The target was an HMA domain-containing protein from Amygdaloideae.

Target sequence: MQQKIVIKVQLTSENCRTKALKIAAEAKGVSNVCIDVEKAEVEVIGVGVDAVSLAKSLEKQLGFASIVSVGEVKKTRGARASHSNSMDIKLYSLSTL

Starting minibinder: QIEIIKKLYEEILSLLTDPEERQFLINVTQQFTYIIEELIQKQQQQQQQQQQQQQQQEKIDEILEDFIDLLQFMLKRAEEKRSQ

Computed backbone of the complex, before any changes:
């Protein structure tokens, strides 16, 4: 059964946002990561995710992390057709570095 | 660095057969790309001072390194899963 874990963090810079994204994406069992800059929250969805370990890793890197919620979610994959194409256009548009 | 990222992305995508894993790669890639674009736009607006431009370039470089590290991690995971 999938879990949804929401962790409040400090996102003071773009580098903090990408470090949070990397840490969450590397966590064992994670299948989806969403960073909400407005709420300063990291949301992960996965199976067997260790919320405490994830929060500790985020705190170590970002200076603050607090678990907001841990819950079970129903699989929503049956309605995922809207993004089945390869949406790598933005990646290939990065030409100015 | 960008070419390395594009190569890693395509290699990982070619190894992934599970639609959820493919969507995860796409989502993470989109989020990194969006943040990089924001920094590039800020860098262009801050061309007036060399020190500020160097600081922004250092941020971009750090983000690119994090992105490459994550993609290398995901490639290793995908390769291990395929060999099982």
């Amino acid at each position: 059964m999938q879990q949804k874990i929401v962790i409040k963090v400090q996102l003071t810079s773009e580098n903090c946002r990408t470090k949070a994204l990397k840490i969450a994406a590397e966590a064992k069992g994670v299948s989806n990561v969403c960073i909400d800059v407005e709420k300063a929250e990291v949301e992960v969805i996965g199976v067997g995710v260790d919320a405490v370990s994830l929060a500790k890793s985020l705190e170590k890197q970002l200076g603050f992390a607090s678990i907001v919620s841990v819950g079970e979610v129903k699989k929503t994959r049956g309605a995922r057709a809207s993004h089945s194409n390869s949406m790598d256009i933005k990646l290939y548009s990065l030409s100015t570095l | 660095q960008i070419e390395i990222i594009k190569k890693l992305y395509e290699e990982i995508l070619s190894l992934l057969t599970d639609p959820e894993e493919r969507q995860f790669l796409i989502n993470v890639t989109q989020q990194f790309t969006y943040i990089i674009e924001e920094l590039i736009q800020k860098q262009q607006q801050q061309q007036q001072q060399q020190q500020q431009q160097q600081q922004q370039q250092e941020k971009i470089d750090e983000i690119l390194e994090d992105f490459i590290d994550l993609l290398q991690f995901m490639l290793k995971r995908a390769e291990e899963k395929r060999s099982q």

Nothing here was measured at the bench: all structures and outcomes are computer predictions.

## Trial 1: Position 37

Honestly, the Glu37Leu mutant looked like a wash in the predictions. The starting binder had no reliable placement on the target. The new leucine, in the binder's second helix, rested against target Leu94, but this hydrophobic contact brought no clear benefit. The starting sequence remained the working design.

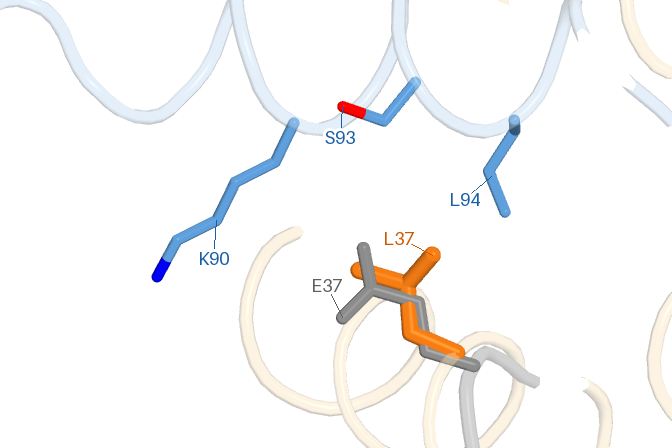
Glu37Leu near target Lys90, Ser93 and Leu94, with the old side chain in gray, the new one in orange and target residues in blue. Throughout, dashed lines are the polar contacts of just the one model drawn; some don't hold up in repeat predictions, and the text doesn't count them.

## Trial 2: Positions 21, 34 and 82

In models of the complex, Glu21Asp/Tyr34Asp/Arg82Ala bound about as favorably as the working design. Binder Asp34, in the second helix, formed a salt bridge with target Lys90, while Asp21 in the same helix and Ala82 in the third made no lasting contact. None of the replacements was kept.

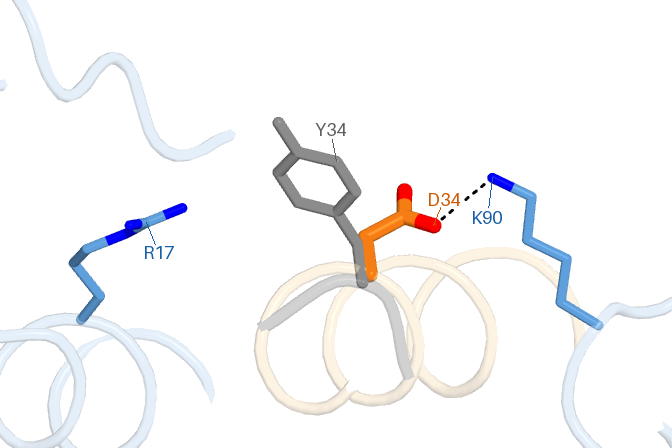
Tyr34Asp with target Arg17 and Lys90.

## Trial 3: Positions 37 and 59

Following Glu37Leu/Lys59Tyr, the binder was predicted to bind more strongly. Where there had been no reliable placement, its Leu37 now lay against target Lys90 and Leu94, and its Tyr59, in the third helix, against target Glu14 and Asn15. Since Leu37 alone had changed little, the tyrosine's broad ring probably helped, by itself or with the leucine. This became the working design.

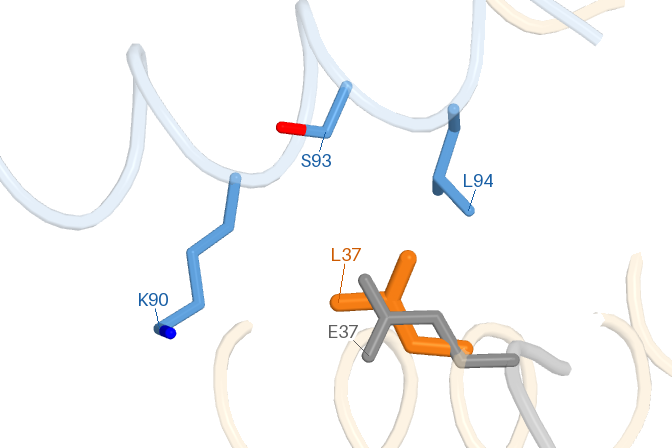
Glu37Leu with target Lys90, Ser93 and Leu94.

## Trial 4: Positions 6 and 19

The Lys6Ile/Pro19Val mutant looked like a predicted improvement. In the binder's first helix, Ile6 touched target Leu91 and Tyr92 just as the lysine had, but offered these greasy neighbors an uncharged side chain. Position 19, in the second helix, made no lasting contact either way.

Binder Ile5 also gained target Leu91, and binder Tyr9 and Ile26 reached target Ile89, while binder Gln30 left target Met87. Better hydrophobic packing was a plausible explanation, though neither replacement was tested alone. Both were kept.

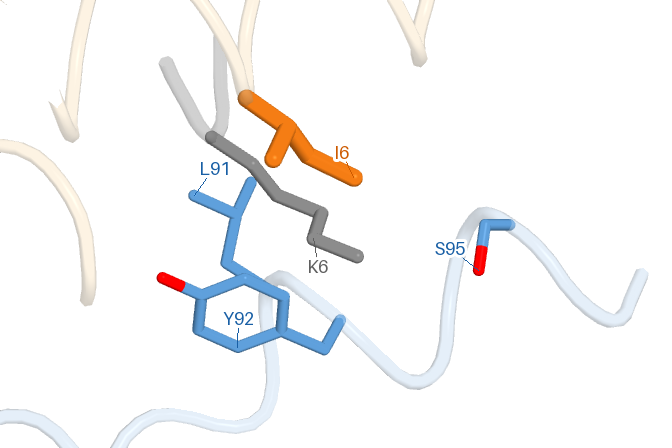
Lys6Ile with target Leu91, Tyr92 and Ser95.

## Trial 5: Positions 24 and 70

In the modelled complex, Phe24Tyr/Leu70Ile bound less favorably than the working design, and the binder no longer had a reliable placement. Its Phe24, in the second helix, had covered target Ala25 and the stretch from Val30 to Val33. Its Leu70, in the third, had rested on target Lys22, Ala25 and Glu26. An added hydroxyl or a shifted branch point could have spoiled this shared patch. Both replacements were dropped.

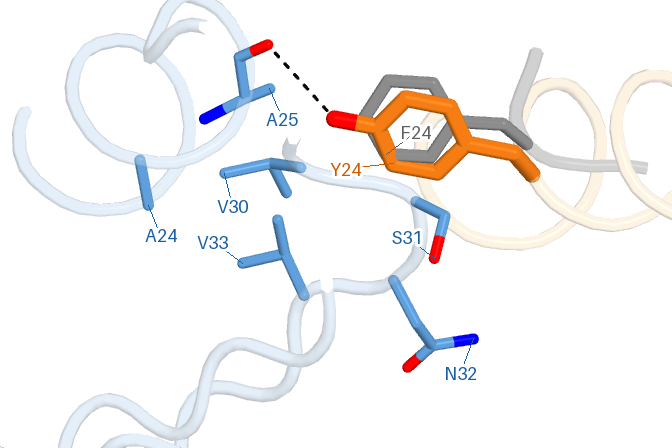
Phe24Tyr with target Ala24, Ala25 and Val30 through Val33.

## Trial 6: Positions 10 and 39

After Glu10Ile/Leu39Phe, predicted binding was weaker. Isoleucine could not make the hydrogen bond from binder Glu10, in the first helix, to target Tyr92. In the second helix, the bulkier Phe39 lost the leucine's contact with target Glu14.

The whole binder shifted. Its Asn27 and Asp66 found new hydrogen bonds, but its Ile2 and Ile5 came away from target Leu94, Ser95 and Leu91, apparently a poor trade. The working design stayed as it was.

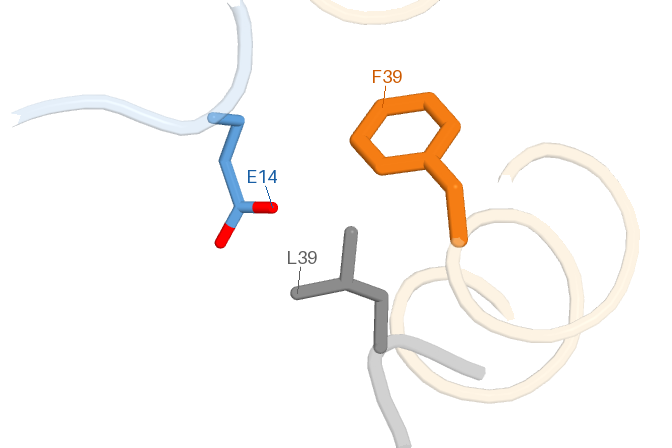
Leu39Phe with target Glu14.

## Trial 7: Positions 20, 31 and 77

Going by the predictions, Glu20Ser/Gln31Leu/Arg77Asn looked like a step backward. In the binder's second helix, Ser20 lost the glutamate's hydrogen bonds to target Gln2 and Ser31. Leu31 still touched target Leu21 but could not bond to the backbone of target Val33 as glutamine had. In the third helix, Asn77 lost the arginine's bond to the backbone of target Glu26.

Packing on target Ile89 and Leu91 suffered too. These sites seemed to need long polar side chains, though the blame could not be divided. Nothing was kept.

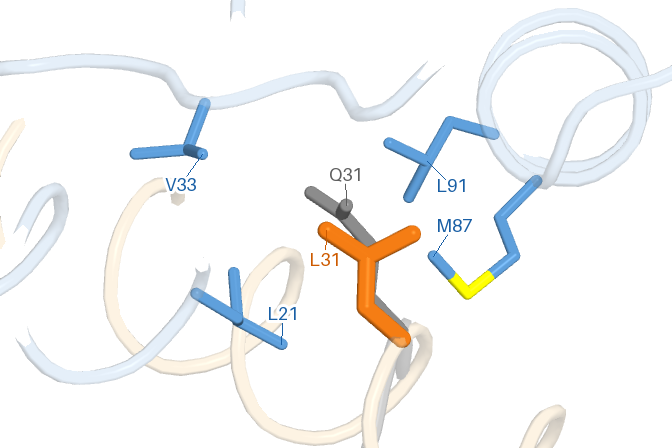
Gln31Leu with target Leu21, Val33, Met87 and Leu91, the old binder laid onto the new pose.

## Trial 8: Positions 33, 37 and 73

Modelled with the target, Thr33Ile/Leu37Glu/Phe73Val bound more favorably than the working design. In the binder's second helix, Ile33 kept the threonine's contacts with target Lys90, Leu91 and Leu94 and added Met87. Restoring Glu37 exchanged packing for a salt bridge with target Lys90. In the third helix, Val73 only grazed target Glu26, where phenylalanine had rested.

Binder Asp69 also paired with target Lys22, although contacts with target Ile89 and Glu14 were lost. A greasy side chain in the hydrophobic patch with an acid beside the lysine may have been the better match. All three replacements were carried forward.

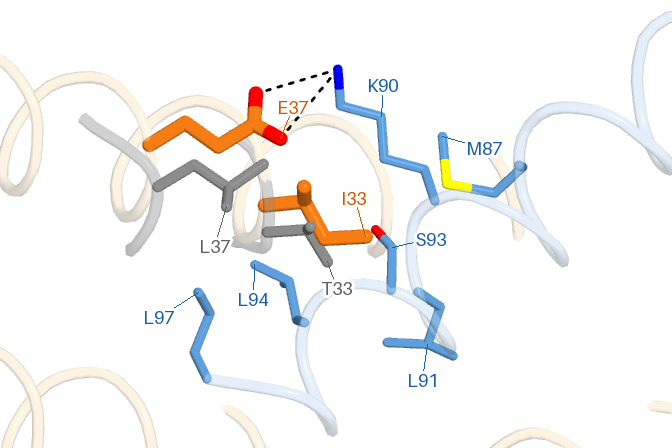
Thr33Ile/Leu37Glu with target Met87, Lys90, Leu91, Ser93, Leu94 and Leu97.

## Trial 9: Positions 10 and 24

With Glu10Asp/Phe24Tyr, the binder was expected to bind much more weakly. Its Asp10 lost the hydrogen bond to target Tyr92 and sat near target Asp88, where like charges would repel. Its Tyr24 gained a bond to the backbone of target Ala25 but lost contact with target Val33. Tyr24 had now appeared in two setbacks, though never alone. Both replacements were discarded.

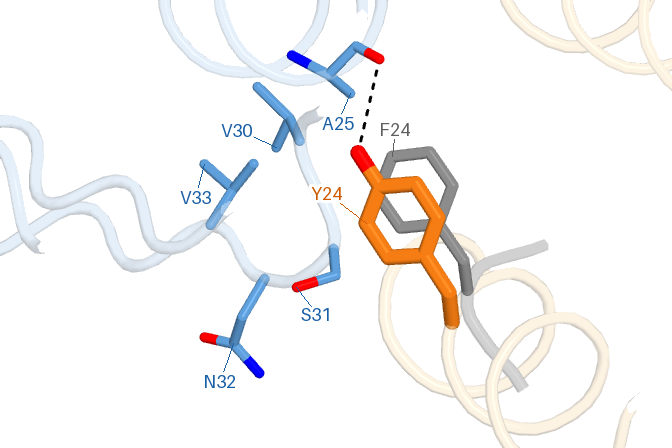
Phe24Tyr with target Ala25 and Val30 through Val33.

## Trial 10: Position 59

Frankly, the Tyr59Gln mutant looked like a big step backward in the predictions. Binder Tyr59 had only brushed target Asn15, whereas glutamine packed against it and formed hydrogen bonds, so the local contacts did not explain the result.

Elsewhere, binder Asp69 lost its salt bridge to target Lys22, and binder Glu38 came close to the like-charged target Glu14. The tyrosine may have helped seat the helices, and it stayed.

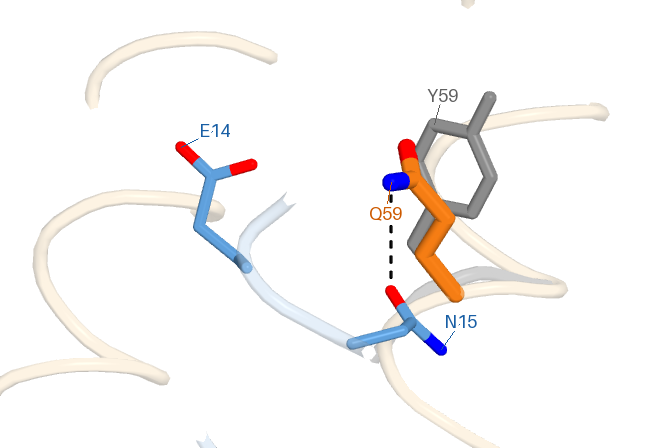
Tyr59Gln with target Glu14 and Asn15.

## Trial 11: Positions 9, 62 and 63

In the computed complex, Tyr9Glu/Glu62Trp/Ile63Val bound far less favorably than the working design. In the binder's first helix, Glu9 still touched target Leu91 but lost the tyrosine's hydrogen bond to target Asp88. In the third, Trp62 still touched target Asn15 but gave up the glutamate's hydrogen bond to it and the salt bridge to target Lys19. Val63, like isoleucine, rested on target Thr18.

Binder Asp66 lost its bridge to target Lys19 as well, so stripping that lysine of its partners probably contributed. The set was dropped.

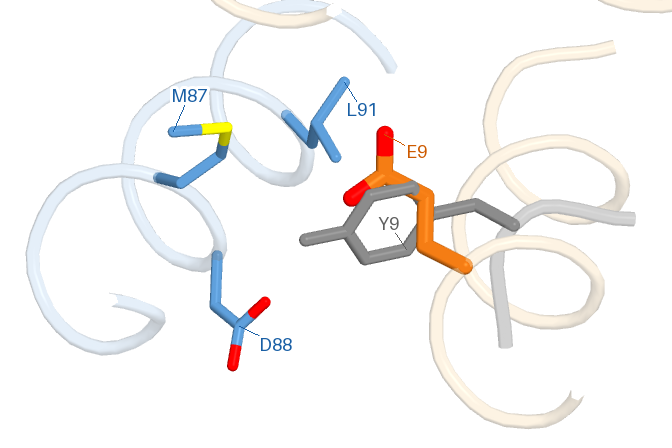
Tyr9Glu with target Met87, Asp88 and Leu91.

## Trial 12: Positions 37 and 70

Following Glu37His/Leu70Phe, modelled binding was weaker. Binder His37 leaned on target Leu94 instead of pairing with Lys90. Binder Phe70 kept the leucine's contact with target Ala25 but lost Glu26. New contacts with target Glu14, Thr18 and Leu21 apparently did not compensate, and the working design was unchanged.

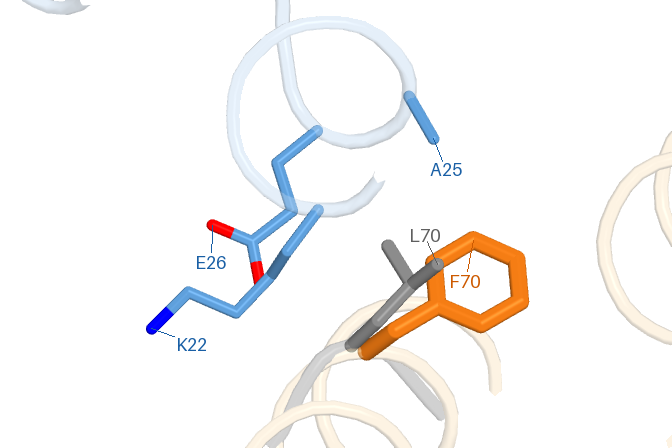
Leu70Phe with target Lys22, Ala25 and Glu26.

## Trial 13: Positions 10 and 33

The Glu10Arg/Ile33Arg mutant looked like a predicted setback. Binder Arg10 traded the hydrogen bond to target Tyr92 for a salt bridge with target Asp88. Binder Arg33 lost the isoleucine's contacts with target Met87 and Leu91 and put a positive charge beside target Lys90, making it the likelier culprit. Binder Tyr9 also slipped off target Leu91. Neither replacement was kept.

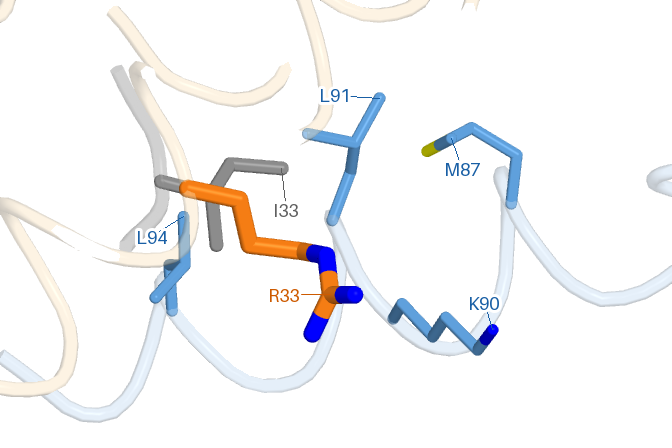
Ile33Arg with target Met87, Lys90, Leu91 and Leu94.

## Trial 14: Positions 30, 59 and 77

In models of the complex, Gln30Ser/Tyr59Gln/Arg77Lys bound much less favorably than the working design. The binder's short Ser30, in the second helix, hardly reached target Met87, which glutamine had packed against. Its Lys77 kept the bond to the backbone of target Glu26 but lost contact with target Lys28. Its Gln59 again bonded to target Asn15.

Tyr59Gln alone had caused a large predicted loss, so this trial said little about the other two replacements. All were discarded.

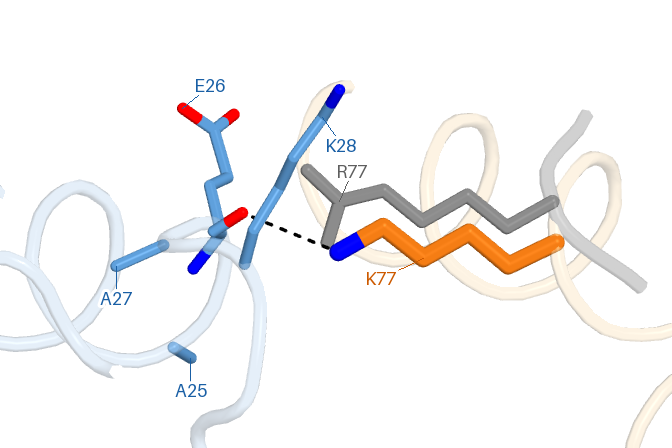
Arg77Lys with target Ala25, Glu26, Ala27 and Lys28.

## Trial 15: Positions 28 and 37

After Val28Gln/Glu37Trp, predicted binding was far weaker. Binder Gln28, in the second helix, left the valine's spot on target Ala25 and bonded to the backbone of target Val33. Binder Trp37 gave up the bridge to target Lys90 and lay on Ser93 and Leu94.

Despite some new contacts, binder Ile33 lost target Leu94, binder Leu70 lost target Ala25, and binder Asp66 lost its bridge to target Lys19. The larger side chains may have unsettled the fit, and neither was kept.

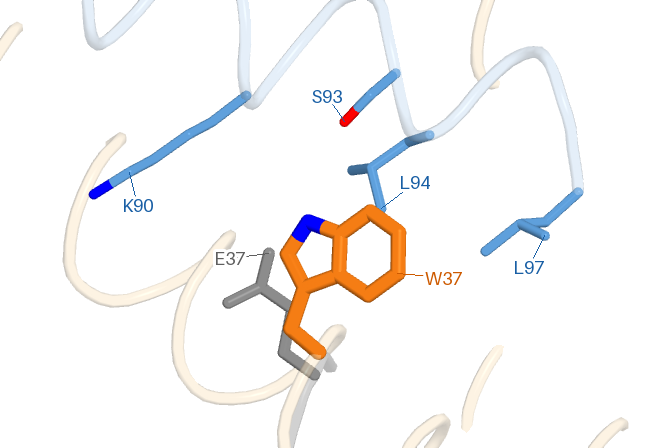
Glu37Trp with target Lys90, Ser93, Leu94 and Leu97.

## Trial 16: Position 48

Honestly, the Gln48His mutant looked like an improvement in the predictions. This position lay in the binder's glutamine-rich loop, and neither side chain made lasting contact with the target. Binder Tyr59 regained target Glu14, hinting at an indirect effect, but the contacts offered no firm explanation. His48 joined the working design.

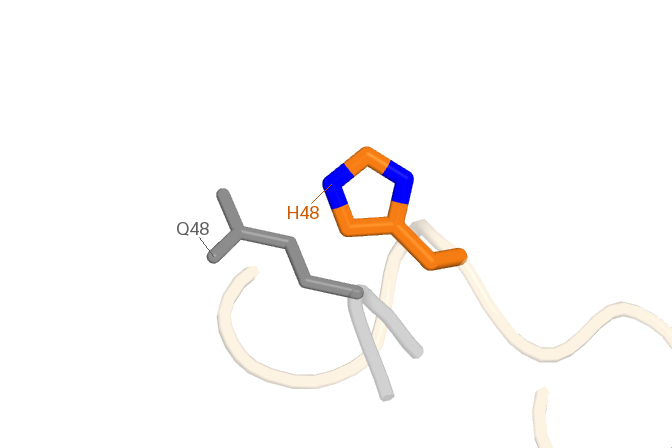
Gln48His, with no target residue close enough to be drawn.

## Trial 17: Positions 10 and 35

Modelled with the target, Glu10Arg/Ile35Asn bound more favorably than the working design. Binder Arg10 again swapped the bond to target Tyr92 for a salt bridge with target Asp88, this time with binder Ile33 intact. In the second helix, Ile35 had merely rested on target Arg17 and Thr18, whereas Asn35 hydrogen-bonded to both.

Binder Phe32 also gained target Lys22, and binder Ile36 gained target Leu94. Each replacement seemed to suit its polar neighbors, though neither was tested alone. Both were kept.

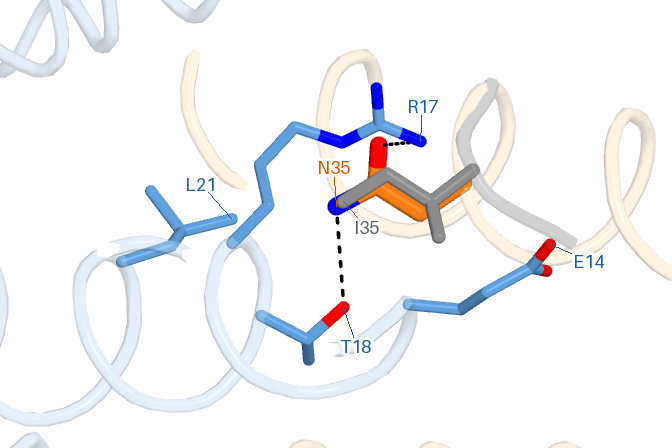
Ile35Asn with target Glu14, Arg17, Thr18 and Leu21.

## The resulting binder

The best design overall carried Lys6Ile/Glu10Arg/Pro19Val/Thr33Ile/Ile35Asn/Gln48His/Lys59Tyr/Phe73Val. It was predicted to bind far better than the starting binder, with a confidently modelled interface.

Final minibinder: QIEIIIKLYREILSLLTDVEERQFLINVTQQFIYNIEELIQKQQQQQHQQQQQQQQQEYIDEILEDFIDLLQVMLKRAEEKRSQ

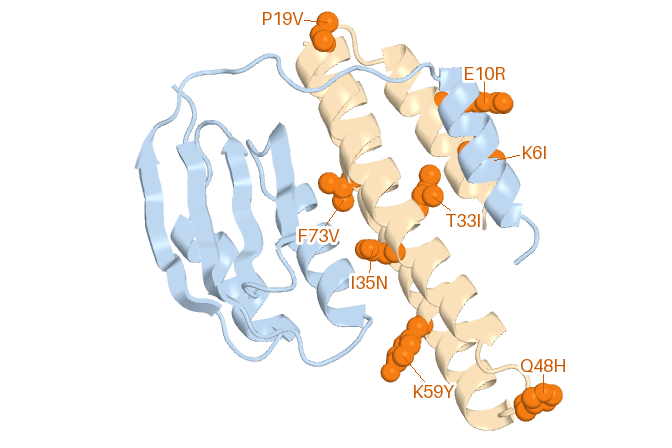
The whole final complex, with the target in pale blue, the binder in pale orange and side chains that differ from the start as orange spheres.

## What this target wants

The predictions favored hydrophobic cover on two patches. Binder Ile2, Ile5, Ile6, Tyr9, Ile33 and Ile36 covered target Met87, Leu91, Tyr92 and Leu94. Binder Phe24, Val28, Phe32 and Leu70 gathered around target Leu21 and Ala25.

Around those patches, they favored complementary charges: acids at binder positions 62, 66 and 69 for target Lys19 and Lys22, and arginine at binder position 10 for target Asp88. Binder Glu37 was also retained, though its bridge to target Lys90 was not evident in the final model. Hydrogen bonds came from binder Gln31 and Arg77 to the target backbone, and from binder Asn35 to target Arg17 and Thr18. Beside target Glu14 and Asn15, binder position 59 did much better with tyrosine than with glutamine.

Designs fared worse in the predictions with like charges near target Asp88 or Lys90, with fewer acidic partners for the target's lysines, or with replacements at binder positions 24, 28 and 70. Most of those changes came in combinations, so the individual warnings remain inferences. Extra hydrogen bonds were no guarantee of a better prediction when packing or salt bridges were lost elsewhere.